Designing a nanobody against an XRE family regulator

How does a binder cover an exposed aromatic ring when the side chains around it are largely charged or polar? Burying the ring calls for nonpolar surface, while the neighbouring lysines, glutamines and glutamate need either water or polar partners. This is the problem posed by a mostly helical site on the target, an XRE family transcriptional regulator from Bacillota. All structures and outcomes here are computed predictions, not measurements.

Target sequence: MPLKFTVRLKQILFERGMTQKELVELTGLRPAAISEFANNRRSVINTEHLVRVAEALNIKDISELIRFEEVKQ

Starting nanobody: QVQLQESGGGLVQAGGSLRLSCAASERIDRLEIMGWFRQAPGREREFLAQINVIEDDTYYAESVKDRTTISRDNAKNTVYLEMNNLNADDTGIYFCAAVLLDEEDEEPHQMYWGQGTQVTVSS

Residues are numbered sequentially along each chain, not by an antibody scheme. At the start, binder Ile33, Phe37, Phe47, Gln50, Ala97, Val99 and Met111 surround target Phe14. Binder Glu32 forms a salt bridge with target Lys10, and binder His109 hydrogen-bonds to target Gln20. Each design makes replacements in the baseline, meaning the best binder so far.

1. Relative to the baseline, would D105P, E106G and M111I be expected to raise or lower binding?

Prediction: Neither; binding is likely unchanged, and the baseline stays. In CDR3, Met111 lies against target Phe14 and Gly17, whereas the branched Ile111 meets Gly17 and Met18, plausibly an even trade. Binder Pro105 and Gly106 only graze the target.

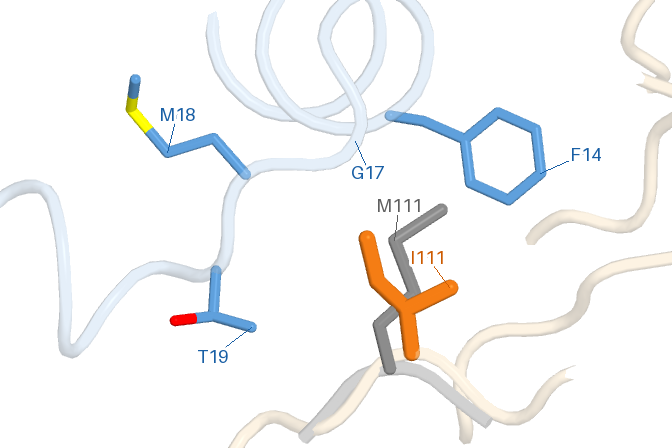
M111I near target Phe14, Gly17 and Met18, with the old side chain gray, the new one orange and target residues blue. In every panel, a dashed line is a polar contact in that particular model; some don't hold up in repeat predictions, and the text doesn't count them.

2. Is the design with P108L and H109Q predicted to bind more strongly?

Prediction: Yes, it appears to, and it becomes the baseline. In CDR3, Pro108 has no steady contact, but Leu108 nestles among target Gln20, Lys21, Val24 and Pro31, a patch with nonpolar surface to bury. Binder Gln109 still hydrogen-bonds to target Gln20, adds a bond to it from its own backbone, and reaches target Lys10. Binder Phe37 also picks up target Gly17. Either replacement, or both, could supply the gain.

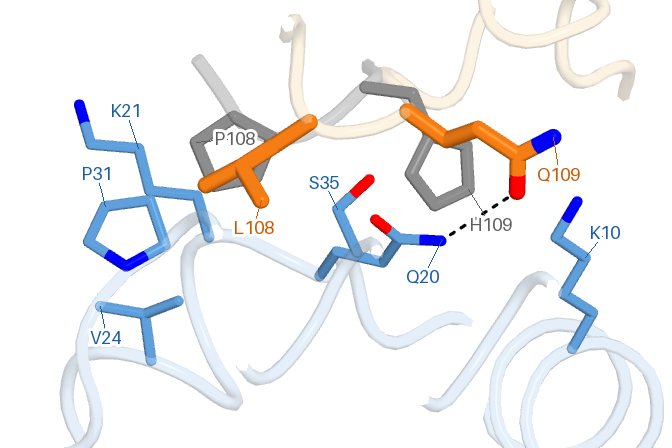
P108L and H109Q beside target Lys10, Gln20, Lys21, Val24 and Pro31.

3. Do Q50L and E106L cost anything in predicted binding?

Prediction: Yes, binding weakens, so neither is kept. In CDR2, Leu50 still touches target Gln11 and Phe14 but cannot make glutamine's hydrogen bond to the Gln11 backbone. Binder Leu106 settles on target Gln20 and Pro31, while binder Leu108 loses Gln20 and Lys21, suggesting that the leucines compete for one patch.

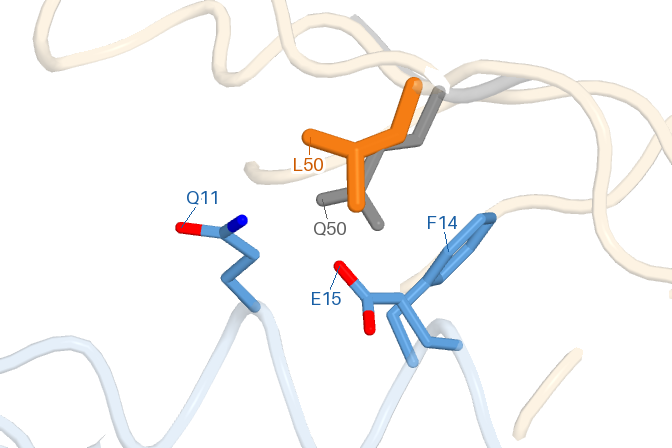
Q50L with target Gln11, Phe14 and Glu15.

4. Is the design with D102E and L108N expected to bind worse than the baseline?

Prediction: Yes, it is worse and is set aside. Binder Glu102 preserves aspartate's salt bridge to target Lys10 and hydrogen bond to target Asn39. Binder Asn108, however, holds none of leucine's contacts, so a polar amide on a partly nonpolar patch seems the likelier cause.

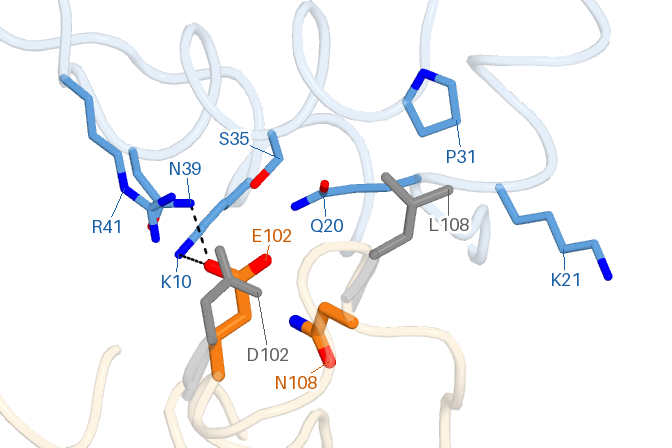
D102E and L108N near target Lys10, Gln20, Pro31 and Asn39.

5. Would I33L, G35S and A97P be expected to raise or lower binding?

Prediction: Lower it sharply, most likely, and the baseline stands. No reliable bound arrangement emerges, so there are no new contacts to read. In the baseline, Ile33 and Gly35 of CDR1 and Ala97 of CDR3 all border target Phe14. Reshaping them together may spoil the ring's pocket, and proline may also distort the backbone.

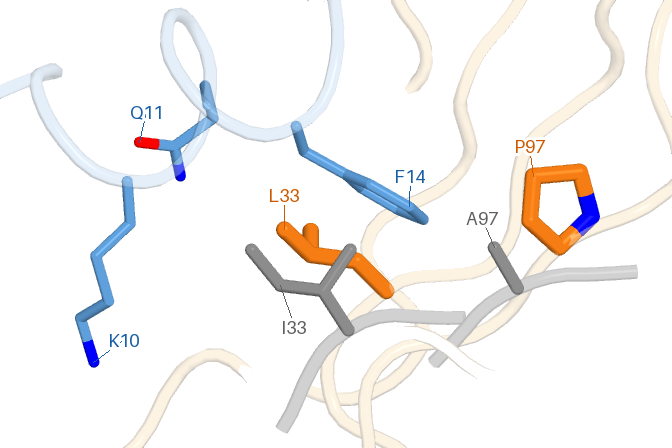
I33L and A97P with target Lys10, Gln11 and Phe14.

6. Is the design with D57T, A97T and L108M predicted to bind more strongly?

Prediction: No, it appears to bind far more weakly and is dropped. Neutral Thr57 in CDR2 gives up a salt bridge to target Lys72, and binder Thr97 puts a larger, polar group against target Phe14. Binder Met108 finds no steady contact, hinting that hydrophobicity alone does not reproduce leucine's fit.

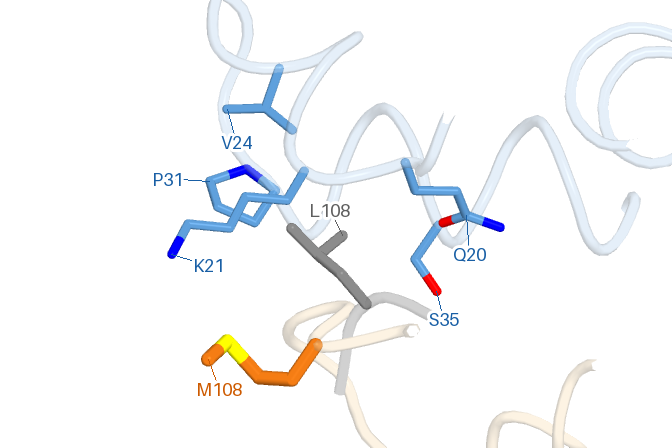
L108M beside target Gln20, Lys21, Val24 and Pro31.

7. Do Y59Q and A98L cost anything in modelled binding?

Prediction: No cost; binding holds, though the baseline is not replaced. In CDR2, Tyr59 rests on target Gln11, while Gln59 only brushes that area. Binder residue 98 skims target Phe14 as either alanine or leucine. A new salt bridge from binder Asp57 to target Arg8 may offset the lost tyrosine contact.

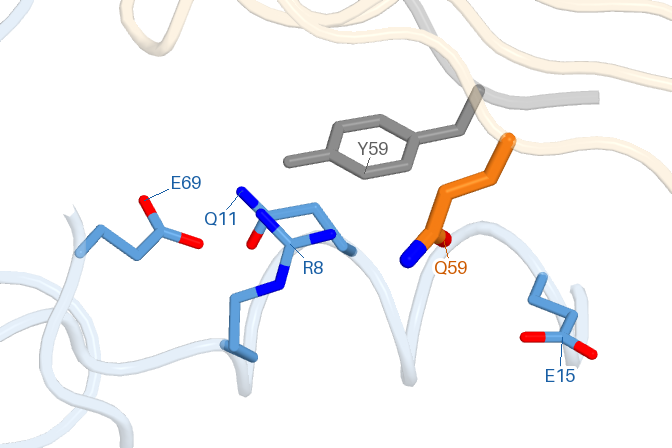
Y59Q near target Arg8, Gln11 and Glu15.

8. Is the design with D105P, E106G and Q110D expected to bind worse than the baseline?

Prediction: No, it is better, and all three replacements carry forward. The contacts are too faint to explain why: in CDR3, Pro105 grazes target Arg41, Gly106 grazes target Ser35 and Arg41, and Asp110 just reaches target Thr19. Proline and glycine might favor a useful turn, but they bring no gain alongside M111I in design 1, so any benefit would depend on context.

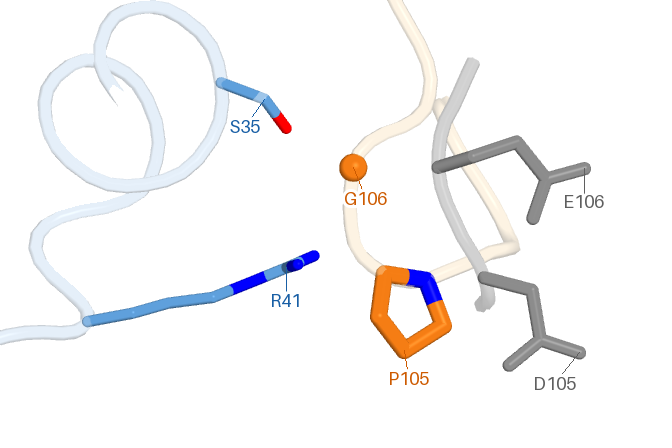
E106G and D105P with target Ser35 and Arg41.

9. Relative to the baseline, would T58I and E103I be expected to raise or lower binding?

Prediction: Neither; binding likely stays level, and they are not adopted. Binder positions 58 in CDR2 and 103 in CDR3 make no lasting target contact before or after, so the added nonpolar surface presumably has nothing to cover.

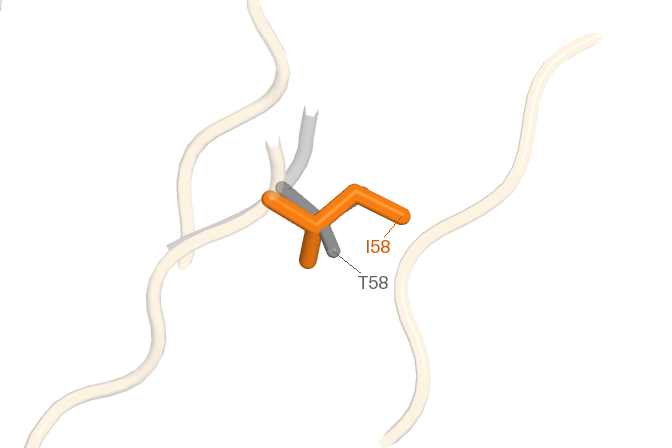
T58I, with no target residue close enough to draw.

10. Is the design with G106K and L108I predicted to bind more strongly?

Prediction: No, it appears weaker, and the baseline remains. Binder Lys106 gains contact with target Ala32 and Glu36, but Ile108, branching nearer its backbone than leucine, misses target Val24. That gap, or the loss of glycine's flexibility, may outweigh the new contacts.

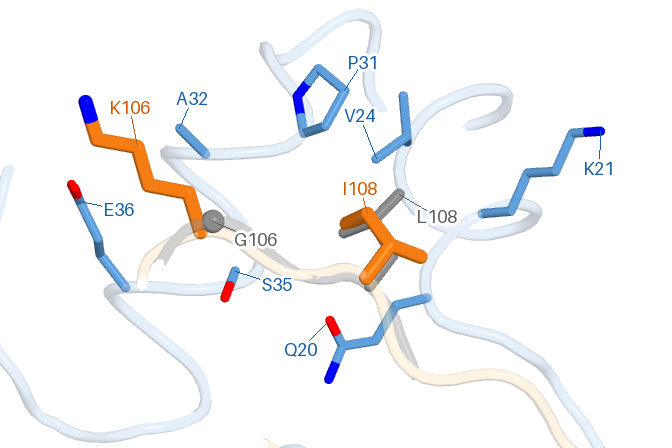
L108I and G106K near target Val24, Pro31, Ala32 and Glu36.

11. Do D57E, E103I and M111I cost anything in predicted binding?

Prediction: No cost; binding holds, and so does the baseline. Binder Glu57 and Ile103 have no steady partners, while Ile111 exchanges target Phe14 for Met18 and Thr19. Binder Asp102 loses its salt bridge to target Lys10, but binder Gln109 gains a hydrogen bond to that lysine, perhaps compensating.

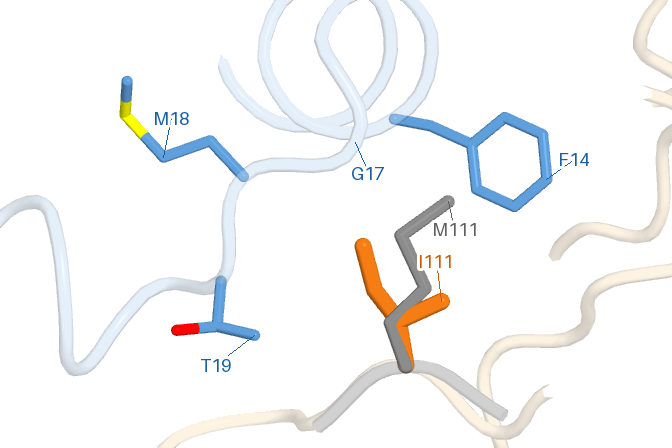
M111I with target Phe14, Gly17, Met18 and Thr19.

12. Is the design with E32D, G35T and D57K expected to bind worse than the baseline?

Prediction: Yes, far worse, and it is discarded. It cannot be placed on the target with confidence, so explanations are tentative. In CDR1, the shorter Asp32 may struggle to reach target Lys10, and Thr35 may crowd target Phe14. Binder Lys57 also reverses a charge near target Lys72.

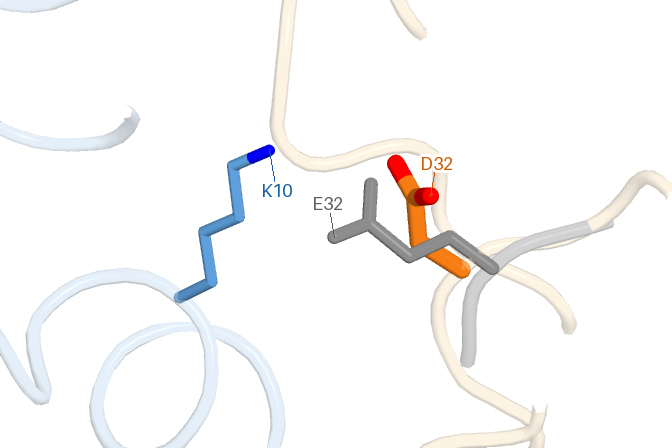
E32D near target Lys10, with the variant laid onto the earlier design's pose.

13. Would E32Q, Y59H and A97L be expected to raise or lower binding?

Prediction: Lower it greatly, most likely, so none is retained. Binder Gln32 hydrogen-bonds to target Lys10 but lacks the charge for a salt bridge. Bulkier Leu97 still meets target Phe14, yet binder Phe37 loses that ring and binder Gln50 loses its bond to the target backbone, as though the pocket were wedged open. A new hydrogen bond from binder His59 to target Gln11 does not rescue the design.

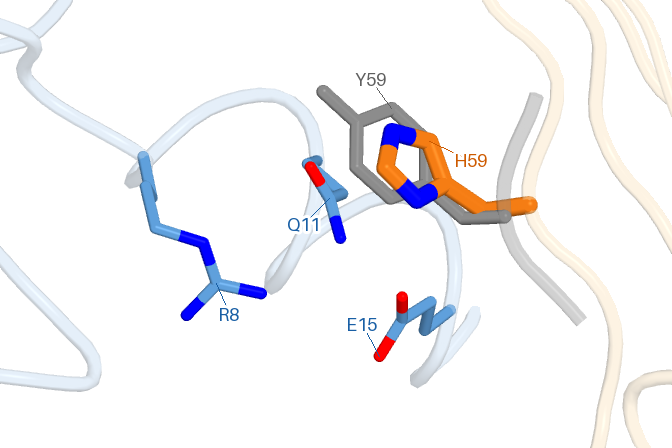
Y59H beside target Arg8, Gln11 and Glu15.

14. Is the design with G35P, D102S and G106Y predicted to bind more strongly?

Prediction: No, it appears far weaker, leaving the baseline in place. With no dependable model of this complex, the causes are uncertain. Binder Pro35 could deform the strand beside target Phe14, Ser102 lacks the charge that pairs with target Lys10, and Tyr106 puts bulk where CDR3 has a flexible glycine.

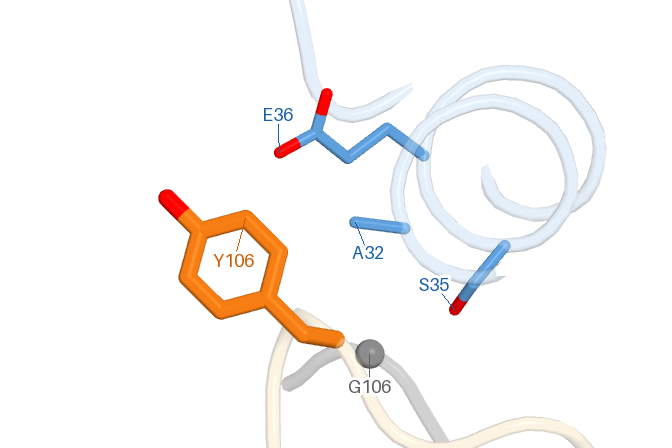
G106Y with target Ala32, Ser35 and Glu36.

15. Do Y59R and E107R cost anything in modelled binding?

Prediction: Yes, binding drops, and neither is kept. Binder Arg59 forms a salt bridge with target Glu15 but approaches target Arg8 and Arg67, which probably repel it. Binder residue 107 keeps its hydrogen bond to target Ser35, since that bond uses the binder's backbone. Elsewhere, binder Val99 loses target Phe14 and binder Asp102 loses its salt bridge.

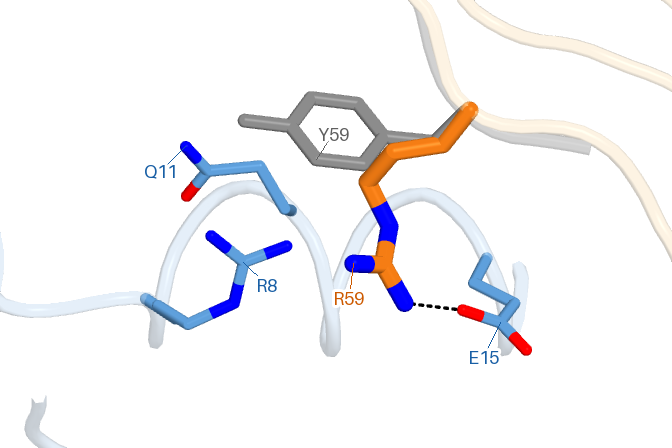
Y59R among target Arg8, Gln11 and Glu15.

16. Is the design with D57S, A97G and L108D expected to bind worse than the baseline?

Prediction: Yes, much worse, and it is set aside. Without alanine's methyl group, binder Gly97 hardly reaches target Phe14. Charged Asp108 retains only target Lys21 from leucine's patch. Both losses plausibly matter more than binder Ser57, which gives up only a faint contact with target Lys72.

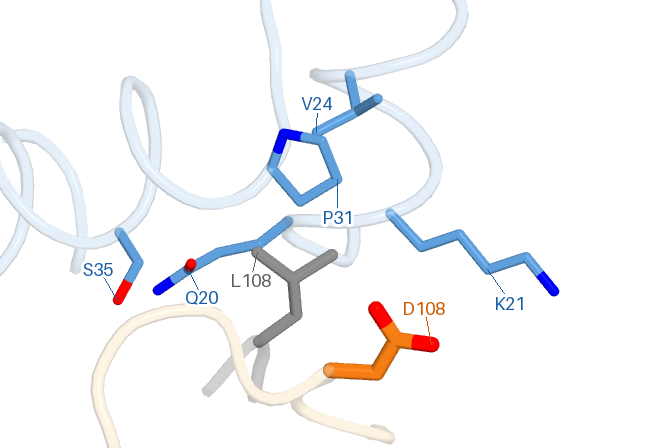
L108D near target Gln20, Lys21, Val24 and Pro31.

17. Relative to the baseline, would E32K and I33T be expected to raise or lower binding?

Prediction: Lower it steeply, most likely, and the baseline stays. Both CDR1 replacements loosen the hold on target Lys10: Lys32 offers a like charge in place of a salt bridge, and the smaller Thr33 keeps only target Phe14. New hydrogen bonds from CDR2 to target Gln11 and Glu15 apparently cannot compensate.

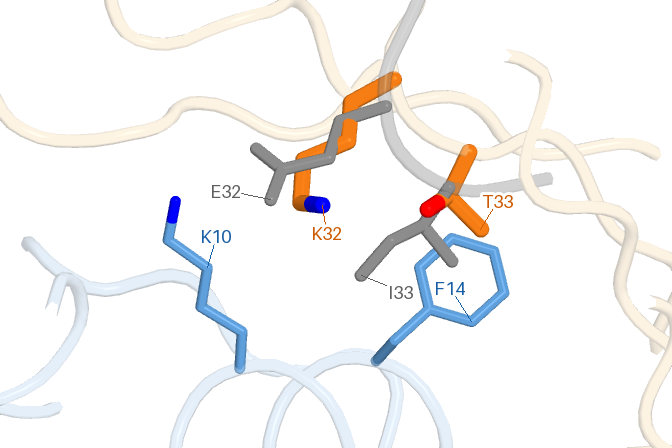
I33T and E32K with target Lys10 and Phe14.

18. Is the design with G35I, A98W and V99E predicted to bind more strongly?

Prediction: No, it appears far weaker and is not adopted. No trustworthy placement is found. Judging from the baseline, binder Ile35 may crowd target Phe14, while Glu99 would put a charge where valine meets the ring. Binder position 98 accepts leucine in design 7, but tryptophan could be too large.

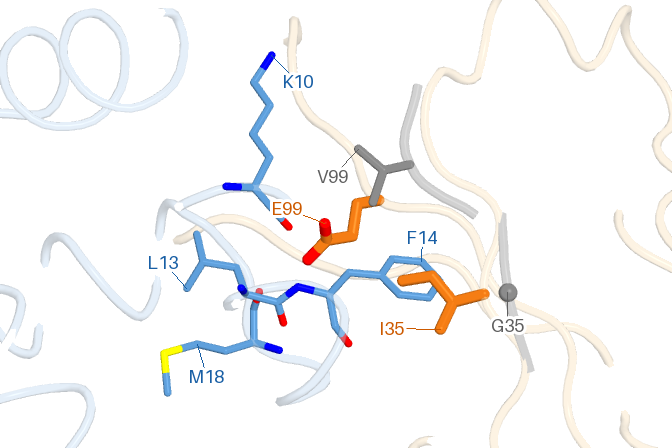
V99E and G35I near target Lys10, Leu13, Phe14 and Met18, with the variant laid onto the earlier design's pose.

Design 8 is the best overall, carrying D105P, E106G, P108L, H109Q and Q110D, all in CDR3. It is predicted to bind better than the starting nanobody, and its interface is modelled with confidence.

Final nanobody: QVQLQESGGGLVQAGGSLRLSCAASERIDRLEIMGWFRQAPGREREFLAQINVIEDDTYYAESVKDRTTISRDNAKNTVYLEMNNLNADDTGIYFCAAVLLDEEPGELQDMYWGQGTQVTVSS

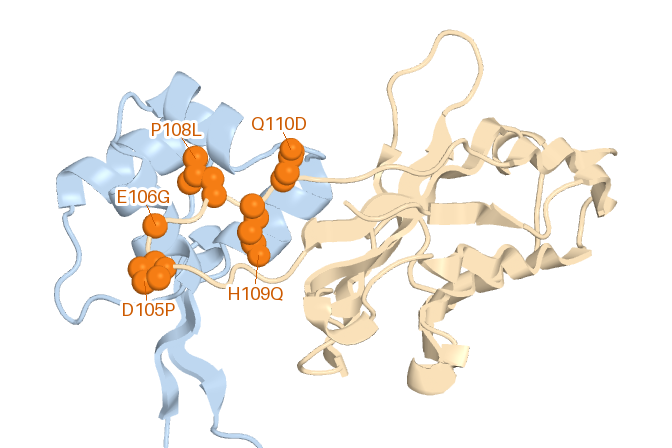
The whole final complex, with the target pale blue, the binder pale orange and side chains that differ from the start as orange spheres.

What does this target want from a binder? Every design combines replacements, so preferences at single positions are inferences. The predictions favor a snug, nonpolar pocket for target Phe14, built from binder Ile33, Phe37, Phe47, Ala97 and Val99, with Gly35 leaving room. Every design that alters Gly35 or Ala97 fares far worse, whereas nearby position 111 accepts methionine or isoleucine.

Around the pocket, they favor matched polar partners: binder Glu32, supported by Asp102, for target Lys10; binder Gln50 for the backbone of target Gln11; and binder Gln109 for target Gln20. They also favor leucine at binder position 108, covering target Val24 and Pro31, in a loop that includes Pro105, Gly106 and Asp110. They argue against crowding or hollowing the pocket, replacing Leu108 even with a similar hydrophobic residue, and bringing positive charge close to target Lys10 or Arg8.